# Antibody Fv variants against adenosylmethionine decarboxylase

The starting design was an antibody Fv set against adenosylmethionine decarboxylase from Actinomycetes, with VL lying mainly on helices and VH reaching across to the strands.

Target: MIHAVYDMTGCDLATLSGEQLMAAMRDTALLLGCTIRTQLIEPFQPHGATCVLVLAESHILVSTWPESGLAHLDVFTCRADVDPDEAIGPLLAALGGQVRNAQRVPRLAPE

Starting Fv: VH: QVQLVQSGAEVKKPGASVKVSCKAFGYTFTNHAIHWVRQAPGQGLEWVGWINPGNGETNYAQKFQGRVTMTRDTSISTAYMELSRLRSDDTAVYYCARRSLDGSLRLIWGQGTMVTVSS VL: DIQMTQSPSSVSASVGDRVTIACRASESINYNLNWYQQRPGKAPQLLIYAATYLASGVPSRFSGSGSGTDFTLTINSLQPEDFATYYCQQSRSYPRTFGGGTKLEIK

Structure prediction before any mutation:
């Protein structure tokens, strides 16, 4: 299992819709080789959103803070044979910023 | 500034082993995979494998399974690739690489390590 | 393993020409295809990821197209600095596999 988290700063979020962000999240799921199960776009007040893409045994989550130009990315995949750093390109393009922080979180595997 | 610095050139005889190092600078070593790619003189690129430095998990190309071992030492932010039972067709430049994540998605490559296998 | 077949193996062209390089996968790789440029004596550099996305700093004269098994790199209005070898690479599964390369020689 790989659980990678990323903080992005300098994002251009003023005109980014939740559907455009979800499209980039679906493209990332394709690059991970994961099956999409369901999706959720949850707007914040007054601005920003949390977008969740539920995958078979995996997920992608993005929260945006447009007034700060900040996005939080969470990629959790059972596909240990795919490096998440190679899959998030569509998200980086849609968000327009740069990764400031990245971490890999150790997870116990289900058996 | 993310940088990968590799060990120097090696000359080996057939049947020997070689261990190439790749020291990472400018980022938290355990947060990003290190990929290994080789290029024989005048030939194309060939992916060898990758290591997750956080937990030590590896994925090797089938061609190298049983002859390659990738390890790391997190205390000195260094990845290693060891190739055993060397043959003359293992003569190549060996590169380590990781994804830049600066919006360009380019690979950040080490400078390469020439390994020459000759009798 | 997924085999990547790249053609042509070399091209001679003049500055200002349009050059097209083809890449075919032995099975569907969806959009999981990268293009790299390698200048003589240098490590390869990413040009295009996910079949069609230009890496940052790559000139707009480069473009990628295709999905599934058939992919194309196009260089529109060739420049002297484009003298290099170009590789496609599938990122659908491990092992990552590369095409054989296309050496672009500028007359």
């Amino acid at each position: 299992m790989i659980h990678a988290v990323y903080d992005m700063t300098g994002c251009d979020l003023a005109t980014l819709s939740g559907e455009q962000l979800m499209a980039a999240m679906r493209d990332t799921a394709l690059l991970l080789g994961c099956t999409i199960r369901t999706q959720l776009i949850e707007p914040f007040q007054p601005h920003g959103a949390t977008c969740v893409l539920v995958l078979a045994e995996s997920h992608i989550l993005v929260s945006t803070w447009p007034e700060s130009g900040l996005a939080h990315l969470d990629v959790f995949t059972c596909r240990a044979d795919v490096d998440p750093d190679e899959a998030i390109g569509p998200l980086l393009a849609a968000l327009g910023g740069q990764v400031r922080n990245a971490q890999r979180v150790p997870r116990l595997a289900p058996e | 500034q993310v940088q990968l610095v590799q060990s120097g050139a090696e000359v080996k005889k057939p049947g020997a082993s070689v261990k190439v190092s790749c020291k990472a600078f400018g980022y938290t070593f355990t947060n990003h995979a290190i990929h290994w790619v080789r290029q024989a003189p005048g030939q194309g690129l060939e992916w060898v494998g990758w290591i997750n430095p956080g937990n030590g998990e590896t994925n090797y190309a089938q061609k190298f399974q049983g002859r390659v071992t990738m390890t790391r030492d997190t205390s000195i932010s260094t990845a290693y690739m060891e190739l055993s039972r060397l043959r003359s067709d293992d003569t190549a430049v060996y590169y380590c690489a990781r994804r830049s994540l600066d919006g360009s998605l380019r690979l950040i490559w080490g400078q390469g390590t020439m390994v020459t296998v000759s009798s | 393993d997924i085999q990547m077949t790249q053609s042509p193996s070399s091209v001679s062209a003049s500055v200002g020409d349009r050059v097209t390089i083809a890449c075919r996968a032995s099975e569907s790789i969806n959009y999981n295809l990268n293009w790299y440029q390698q200048r003589p004596g240098k490590a390869p550099q990413l040009l295009i990821y996910a079949a069609t996305y230009l890496a940052s700093g790559v000139p707009s004269r480069f473009s990628g197209s295709g999905s599934g098994t058939d992919f194309t790199l196009t260089i529109n209005s060739l420049q002297p600095e484009d003298f290099a070898t170009y590789y496609c690479q599938q990122s659908r599964s491990y092992p990552r596999t590369f095409g054989g390369g296309t050496k672009l020689e500028i007359k």

Every complex described here was modelled, and every outcome is a prediction rather than a measurement. Numbering is sequential along each chain; binder residues carry VH or VL, and unprefixed residues are the target's.

At the outset, VH L101 sat among Y6, D85, I88 and V99, while polar and aromatic side chains from both chains met an acidic stretch comprising D81, D83, D85 and E86.

## 1. VL A50→V

VL A50→V in CDR-L2 left the prediction essentially unchanged. Valine kept alanine's packing against L31 and also reached P90, and VL Y94 gained a hydrogen bond to the D83 backbone. The added contacts brought no evident benefit, so alanine stayed.

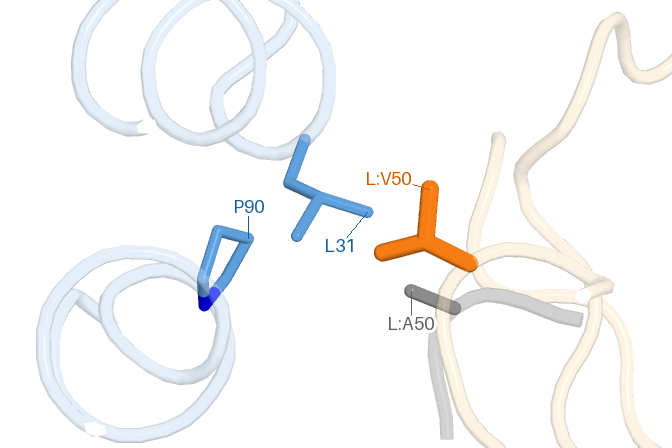
VL A50→V beside L31 and P90, with the old side chain gray, the new one orange and target residues blue. The close-ups each come from a single predicted structure, whose polar contacts are dashed; only those that persist from model to model count as bonds in the text.

## 2. VL Y94→R

With VL Y94→R in CDR-L3, the candidate came out level with the parent and was not kept. Tyrosine had rested against D81. Arginine might suit that acid, but it could not be placed reliably.

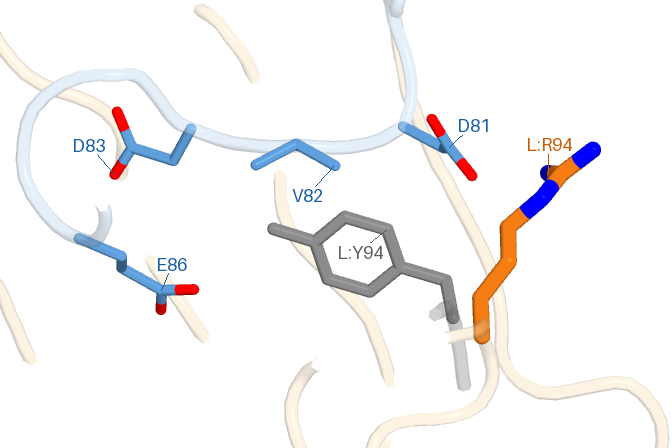
VL Y94→R near D81, V82, D83 and E86.

## 3. VH L101→W

The predicted effect of VH L101→W in CDR-H3 was negative. Leucine had fitted among Y6, D85, I88 and V99, whereas tryptophan's placement was uncertain. Its bulky ring was probably too large for this mostly hydrophobic pocket.

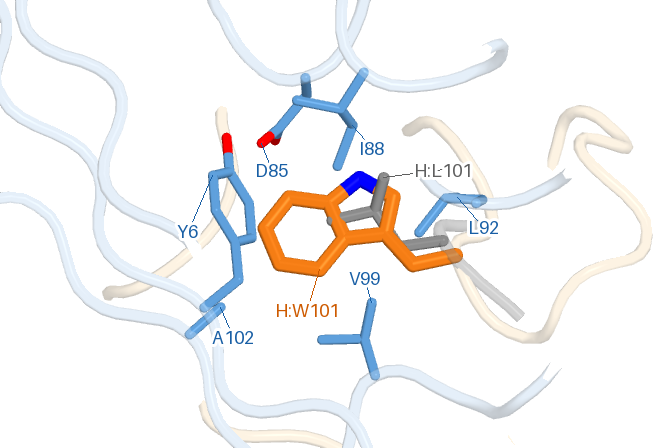
VH L101→W among Y6, D85, I88, L92, V99 and A102.

## 4. VH R99→Y

VH R99→Y in CDR-H3 greatly improved the modelled interface, and this candidate became the parent. Arginine had lain against D85 and formed a salt bridge with E86; tyrosine packed against both and hydrogen-bonded to E86. VL Y53 also gained contact with P90, while VH L105 lost G89. Covering these acids may matter more here than matching their charge.

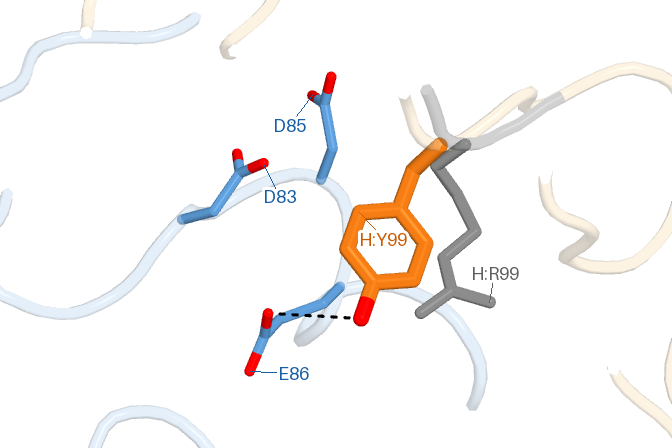
VH R99→Y with D83, D85 and E86.

## 5. VH N31→Y and VL R96→Y

Combining VH N31→Y in CDR-H1 with VL R96→Y in CDR-L3 put the candidate far behind in the prediction. Asparagine had hydrogen-bonded to the backbone of A102 and R104, and arginine had paired with E86. Neither tyrosine could be located with confidence, and the cost cannot be divided between them.

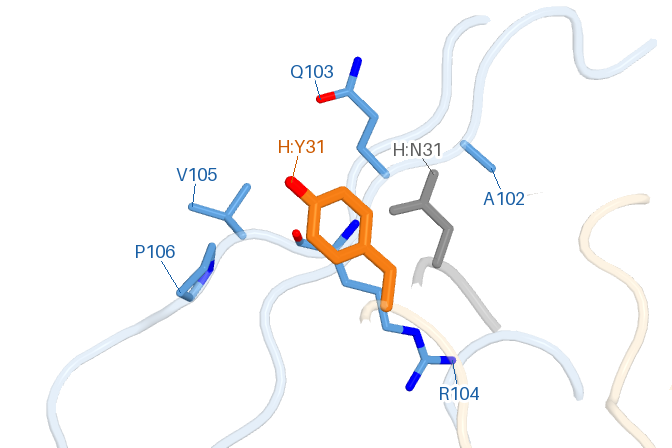
VH N31→Y overlaid on the parent's pose, along A102 to P106.

## 6. VL Y94→R

On the new parent, VL Y94→R again made little predicted difference and was set aside. Tyrosine had touched D81 and V82; arginine touched only D81, without a salt bridge. New hydrogen bonds from VL Y31 to D27 gave no net advantage.

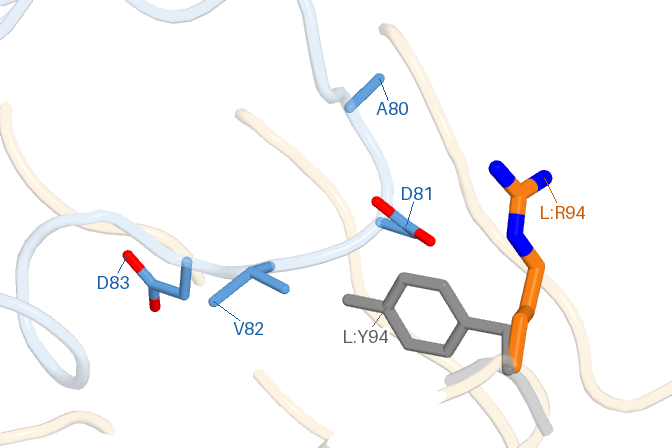
VL Y94→R beside A80, D81, V82 and D83.

## 7. VL R96→E

The modelled interface deteriorated sharply with VL R96→E. The mutation replaced a salt-bridge partner of E86 with another acid. No dependable pose emerged, but repulsion from the target's acidic stretch is a likely cause.

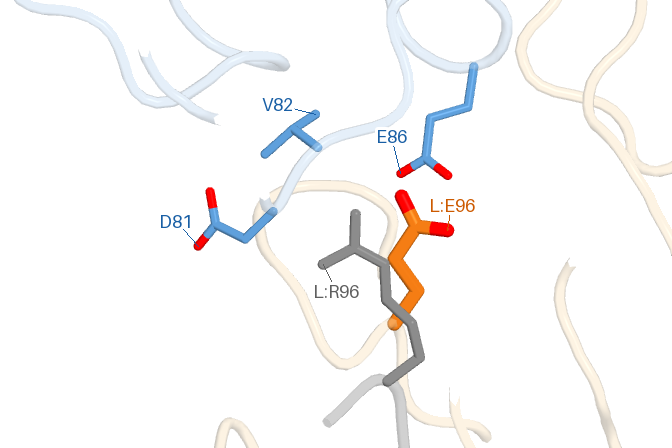
VL R96→E overlaid on the parent's pose, near D81, V82 and E86.

## 8. VH L101→V

VH L101→V was neutral in the prediction, and leucine remained. Valine preserved the parent's contacts with Y6, D85, I88, L92 and V99. The pocket apparently accepted a smaller aliphatic side chain more readily than a large aromatic one.

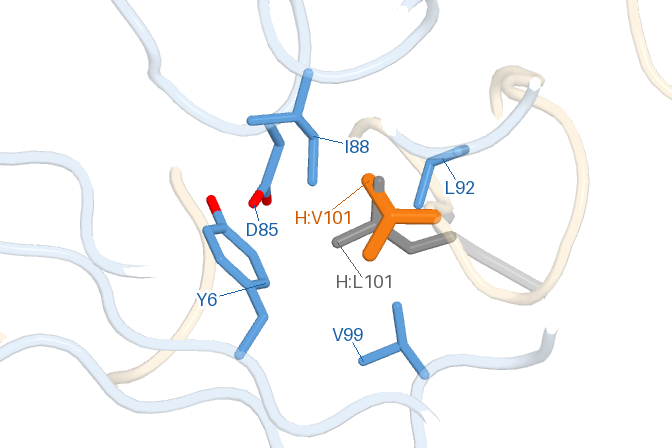
VH L101→V among Y6, D85, I88, L92 and V99.

## 9. VH Y99→M and VH S104→G

Together, the CDR-H3 mutations VH Y99→M and VH S104→G matched the parent in the prediction and were not adopted. Methionine still covered D85 and E86 but lacked tyrosine's hydrogen bond, while glycine, like serine, only grazed L92. This fits a packing role for VH 99, although one mutation could have offset the other.

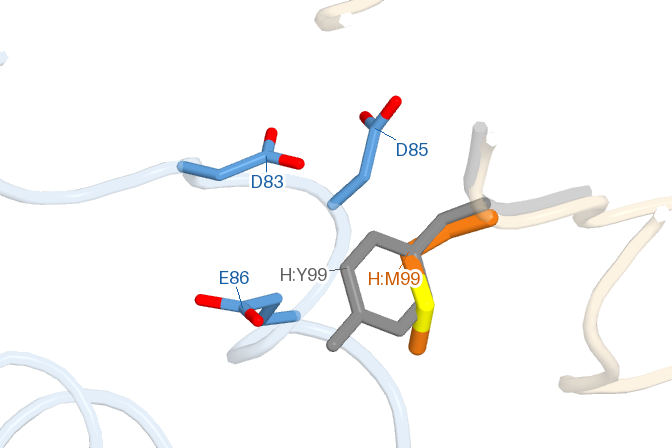
VH Y99→M with D83, D85 and E86.

## 10. VH W50→Y

VH W50→Y in CDR-H2 was expected to leave affinity much the same. Tryptophan had lain across D81, V82 and D83. Tyrosine gave up D83 but hydrogen-bonded to the backbone of D81 and V82, seemingly an even trade, and tryptophan was retained.

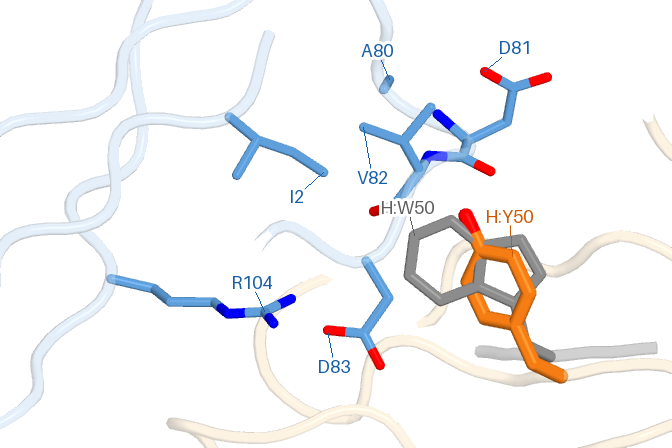
VH W50→Y near I2, A80 to D83, and R104.

## 11. VL Y31→I

VL Y31→I in CDR-L1 came out ahead in the prediction and was carried forward. Where tyrosine had merely brushed L31, isoleucine nestled against D27, L30 and L31, and VL S91 gained a hydrogen bond to E86. A compact, branched side chain probably fitted this leucine-bearing helix face better.

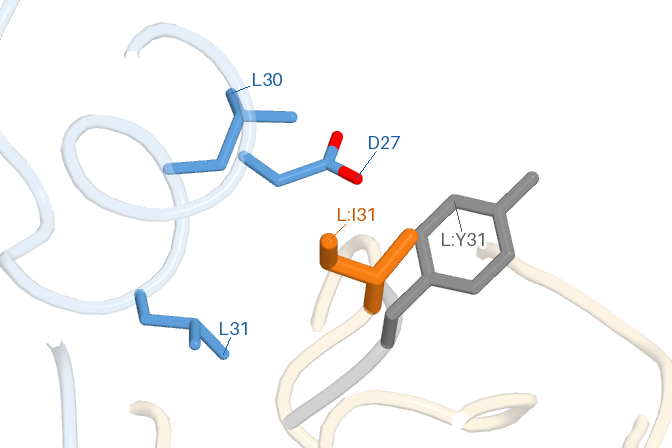
VL Y31→I against D27, L30 and L31.

## 12. VH S104→G

Made alone, VH S104→G had a positive predicted effect and entered the parent. Neither residue did more than skim L92, but neighbouring VH L105 gained contact with G89, while VL R96 lost its salt bridge to E86. These contacts do not clearly explain the gain; glycine may have let the loop settle more comfortably.

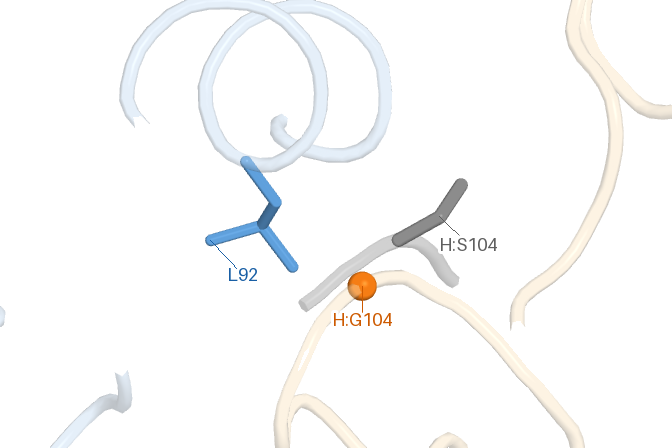
VH S104→G beside L92.

## 13. VL Y53→D

VL Y53→D in CDR-L2 was expected to reduce affinity severely. Tyrosine had hydrogen-bonded to D27 and packed against D27, P90 and A93. Aspartate's position was unresolved, but it would plausibly forfeit that packing and repel D27.

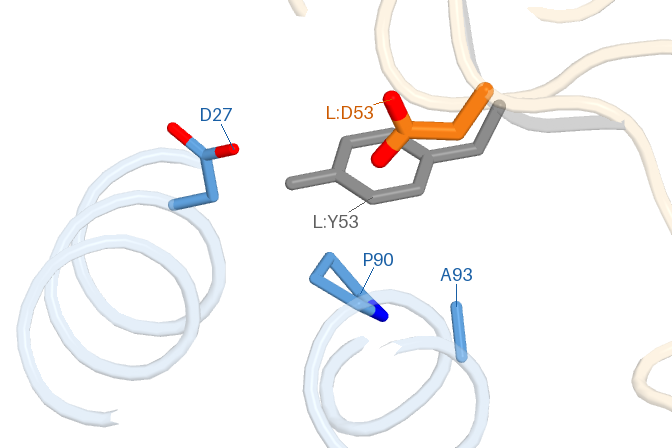
VL Y53→D overlaid on the parent's pose, near D27, P90 and A93.

## 14. VH W50→H and VH L101→V

The prediction hardly moved with VH W50→H plus VH L101→V, so the parent stood. Histidine exchanged tryptophan's packing along D81 to D83 for a hydrogen bond to the D81 backbone, and valine again kept leucine's contacts. Elsewhere, the VL R96 salt bridge returned while hydrogen bonds to the A80 and L31 backbones disappeared, perhaps balancing out.

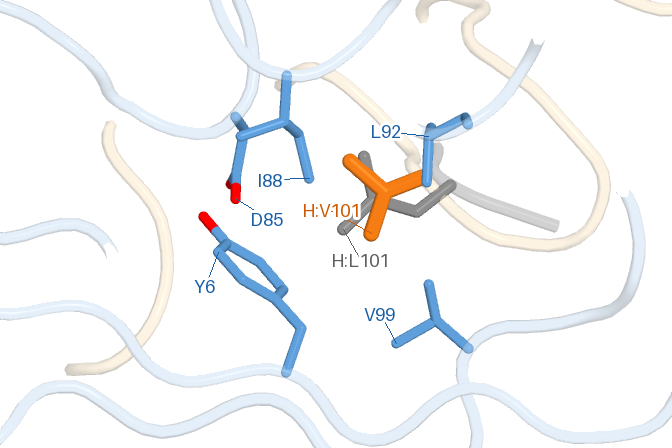
VH L101→V surrounded by Y6, D85, I88, L92 and V99.

## 15. VH N52→Y and VL Y94→N

The modelled interface improved with VH N52→Y in CDR-H2 and VL Y94→N, and both were kept. At VH 52, asparagine had scarcely reached R104, whereas tyrosine packed against it and hydrogen-bonded to its backbone. At VL 94, asparagine surrendered tyrosine's hydrogen bond and most of its contact with D81. VH G103 also gained a backbone hydrogen bond with G97. The new hold on R104 is a plausible contributor, but neither mutation was tested alone.

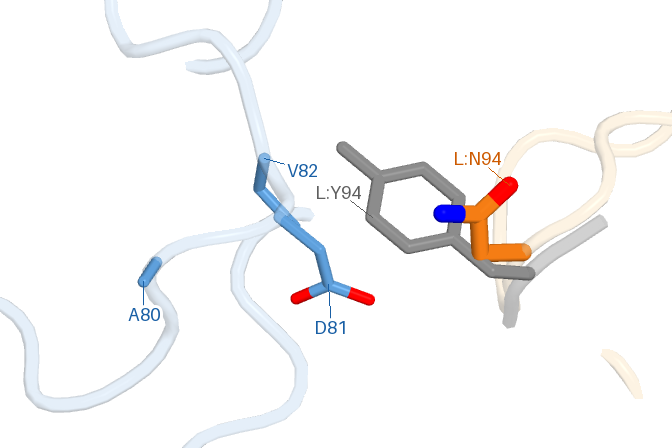
VL Y94→N near A80, D81 and V82.

## 16. VL Y49→K and VL R96→L

Pairing the framework mutation VL Y49→K with VL R96→L had a strongly negative predicted effect. Tyrosine had covered G89 and P90 and hydrogen-bonded to the G89 backbone. Lysine instead formed a salt bridge with E86, while leucine lost arginine's bridge and made no lasting contact. The replacement bridge apparently could not make up for these losses, though either mutation may have been responsible.

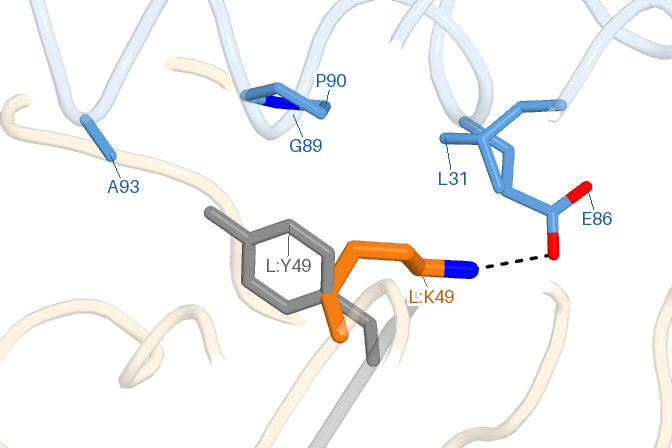
VL Y49→K with L31, E86, G89, P90 and A93.

## 17. VH L105→R

VH L105→R in CDR-H3 fell far behind the parent in the prediction. Leucine had spanned E86, G89 and L92; arginine contacted only E86, hydrogen-bonding to its backbone, and VL N34 lost its hydrogen bond to that residue. This part of the helix seems to prefer hydrophobic cover to added charge.

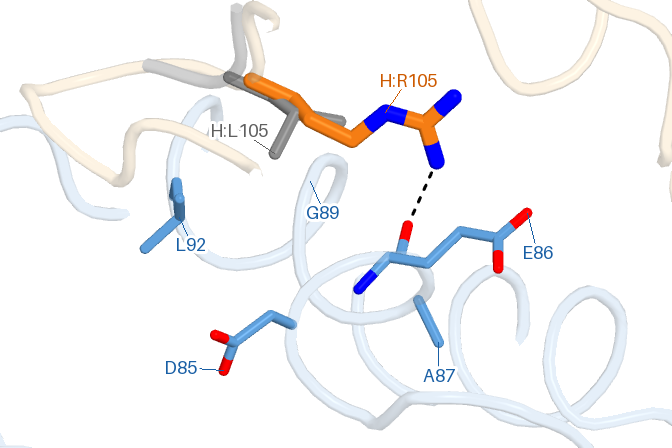
VH L105→R along D85, E86, A87, G89 and L92.

## 18. VL N94→H

VL N94→H produced no appreciable predicted change, and asparagine stayed. Histidine restored packing against D81, which asparagine had only skirted. As with the earlier arginine, the side chain here appeared to matter little.

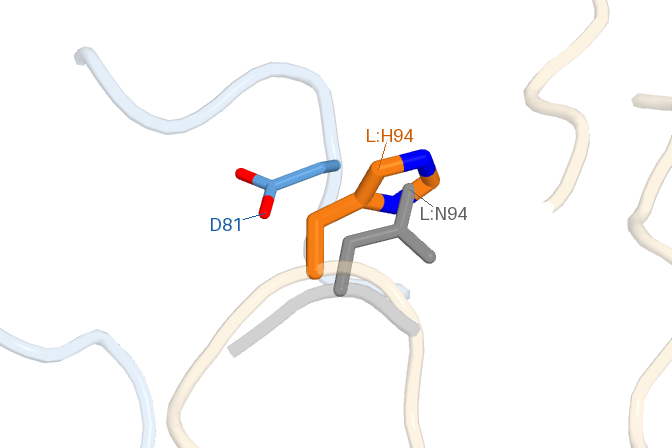
VL N94→H beside D81.

## The best design and what the target favors

Candidate 15 was the best overall and came out far ahead of the start in the prediction, with a confidently modelled interface. It carried VH N52→Y, VH R99→Y, VH S104→G, VL Y31→I and VL Y94→N.

Final Fv: VH: QVQLVQSGAEVKKPGASVKVSCKAFGYTFTNHAIHWVRQAPGQGLEWVGWIYPGNGETNYAQKFQGRVTMTRDTSISTAYMELSRLRSDDTAVYYCARYSLDGGLRLIWGQGTMVTVSS VL: DIQMTQSPSSVSASVGDRVTIACRASESININLNWYQQRPGKAPQLLIYAATYLASGVPSRFSGSGSGTDFTLTINSLQPEDFATYYCQQSRSNPRTFGGGTKLEIK

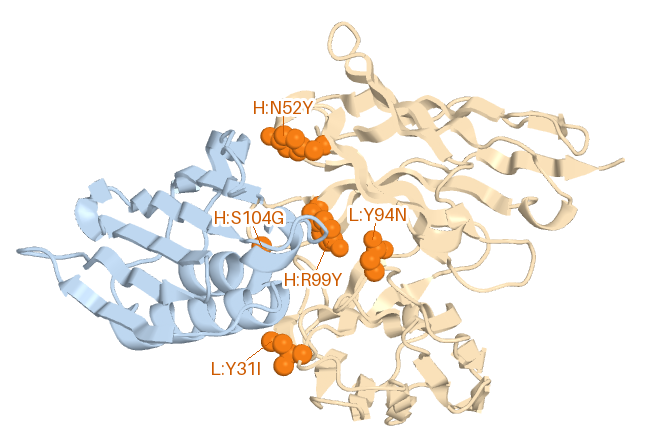
The final complex, with the target pale blue, the binder pale orange and side chains that differ from the start as orange spheres.

The predictions favor aliphatic side chains on the hydrophobic patches: leucine or valine at VH 101, leucine at VH 105 and isoleucine at VL 31, with glycine at VH 104. Around D85 and E86, they favor tyrosine at VH 99 alongside arginine at VL 96. Tyrosine at VL 53 supplies both packing and a hydrogen bond. VL Y49, VH N31 and VH Y52 engage the target's backbone, although they were changed only in paired mutations. VH 50 tolerates other aromatic rings, and VL 94 is permissive.

The predictions argue against acids at VL 53 or VL 96, tryptophan at VH 101, and arginine at VH 99 or VH 105. Acidic as the site is, they generally favor close-fitting neutral side chains over additional positive charge.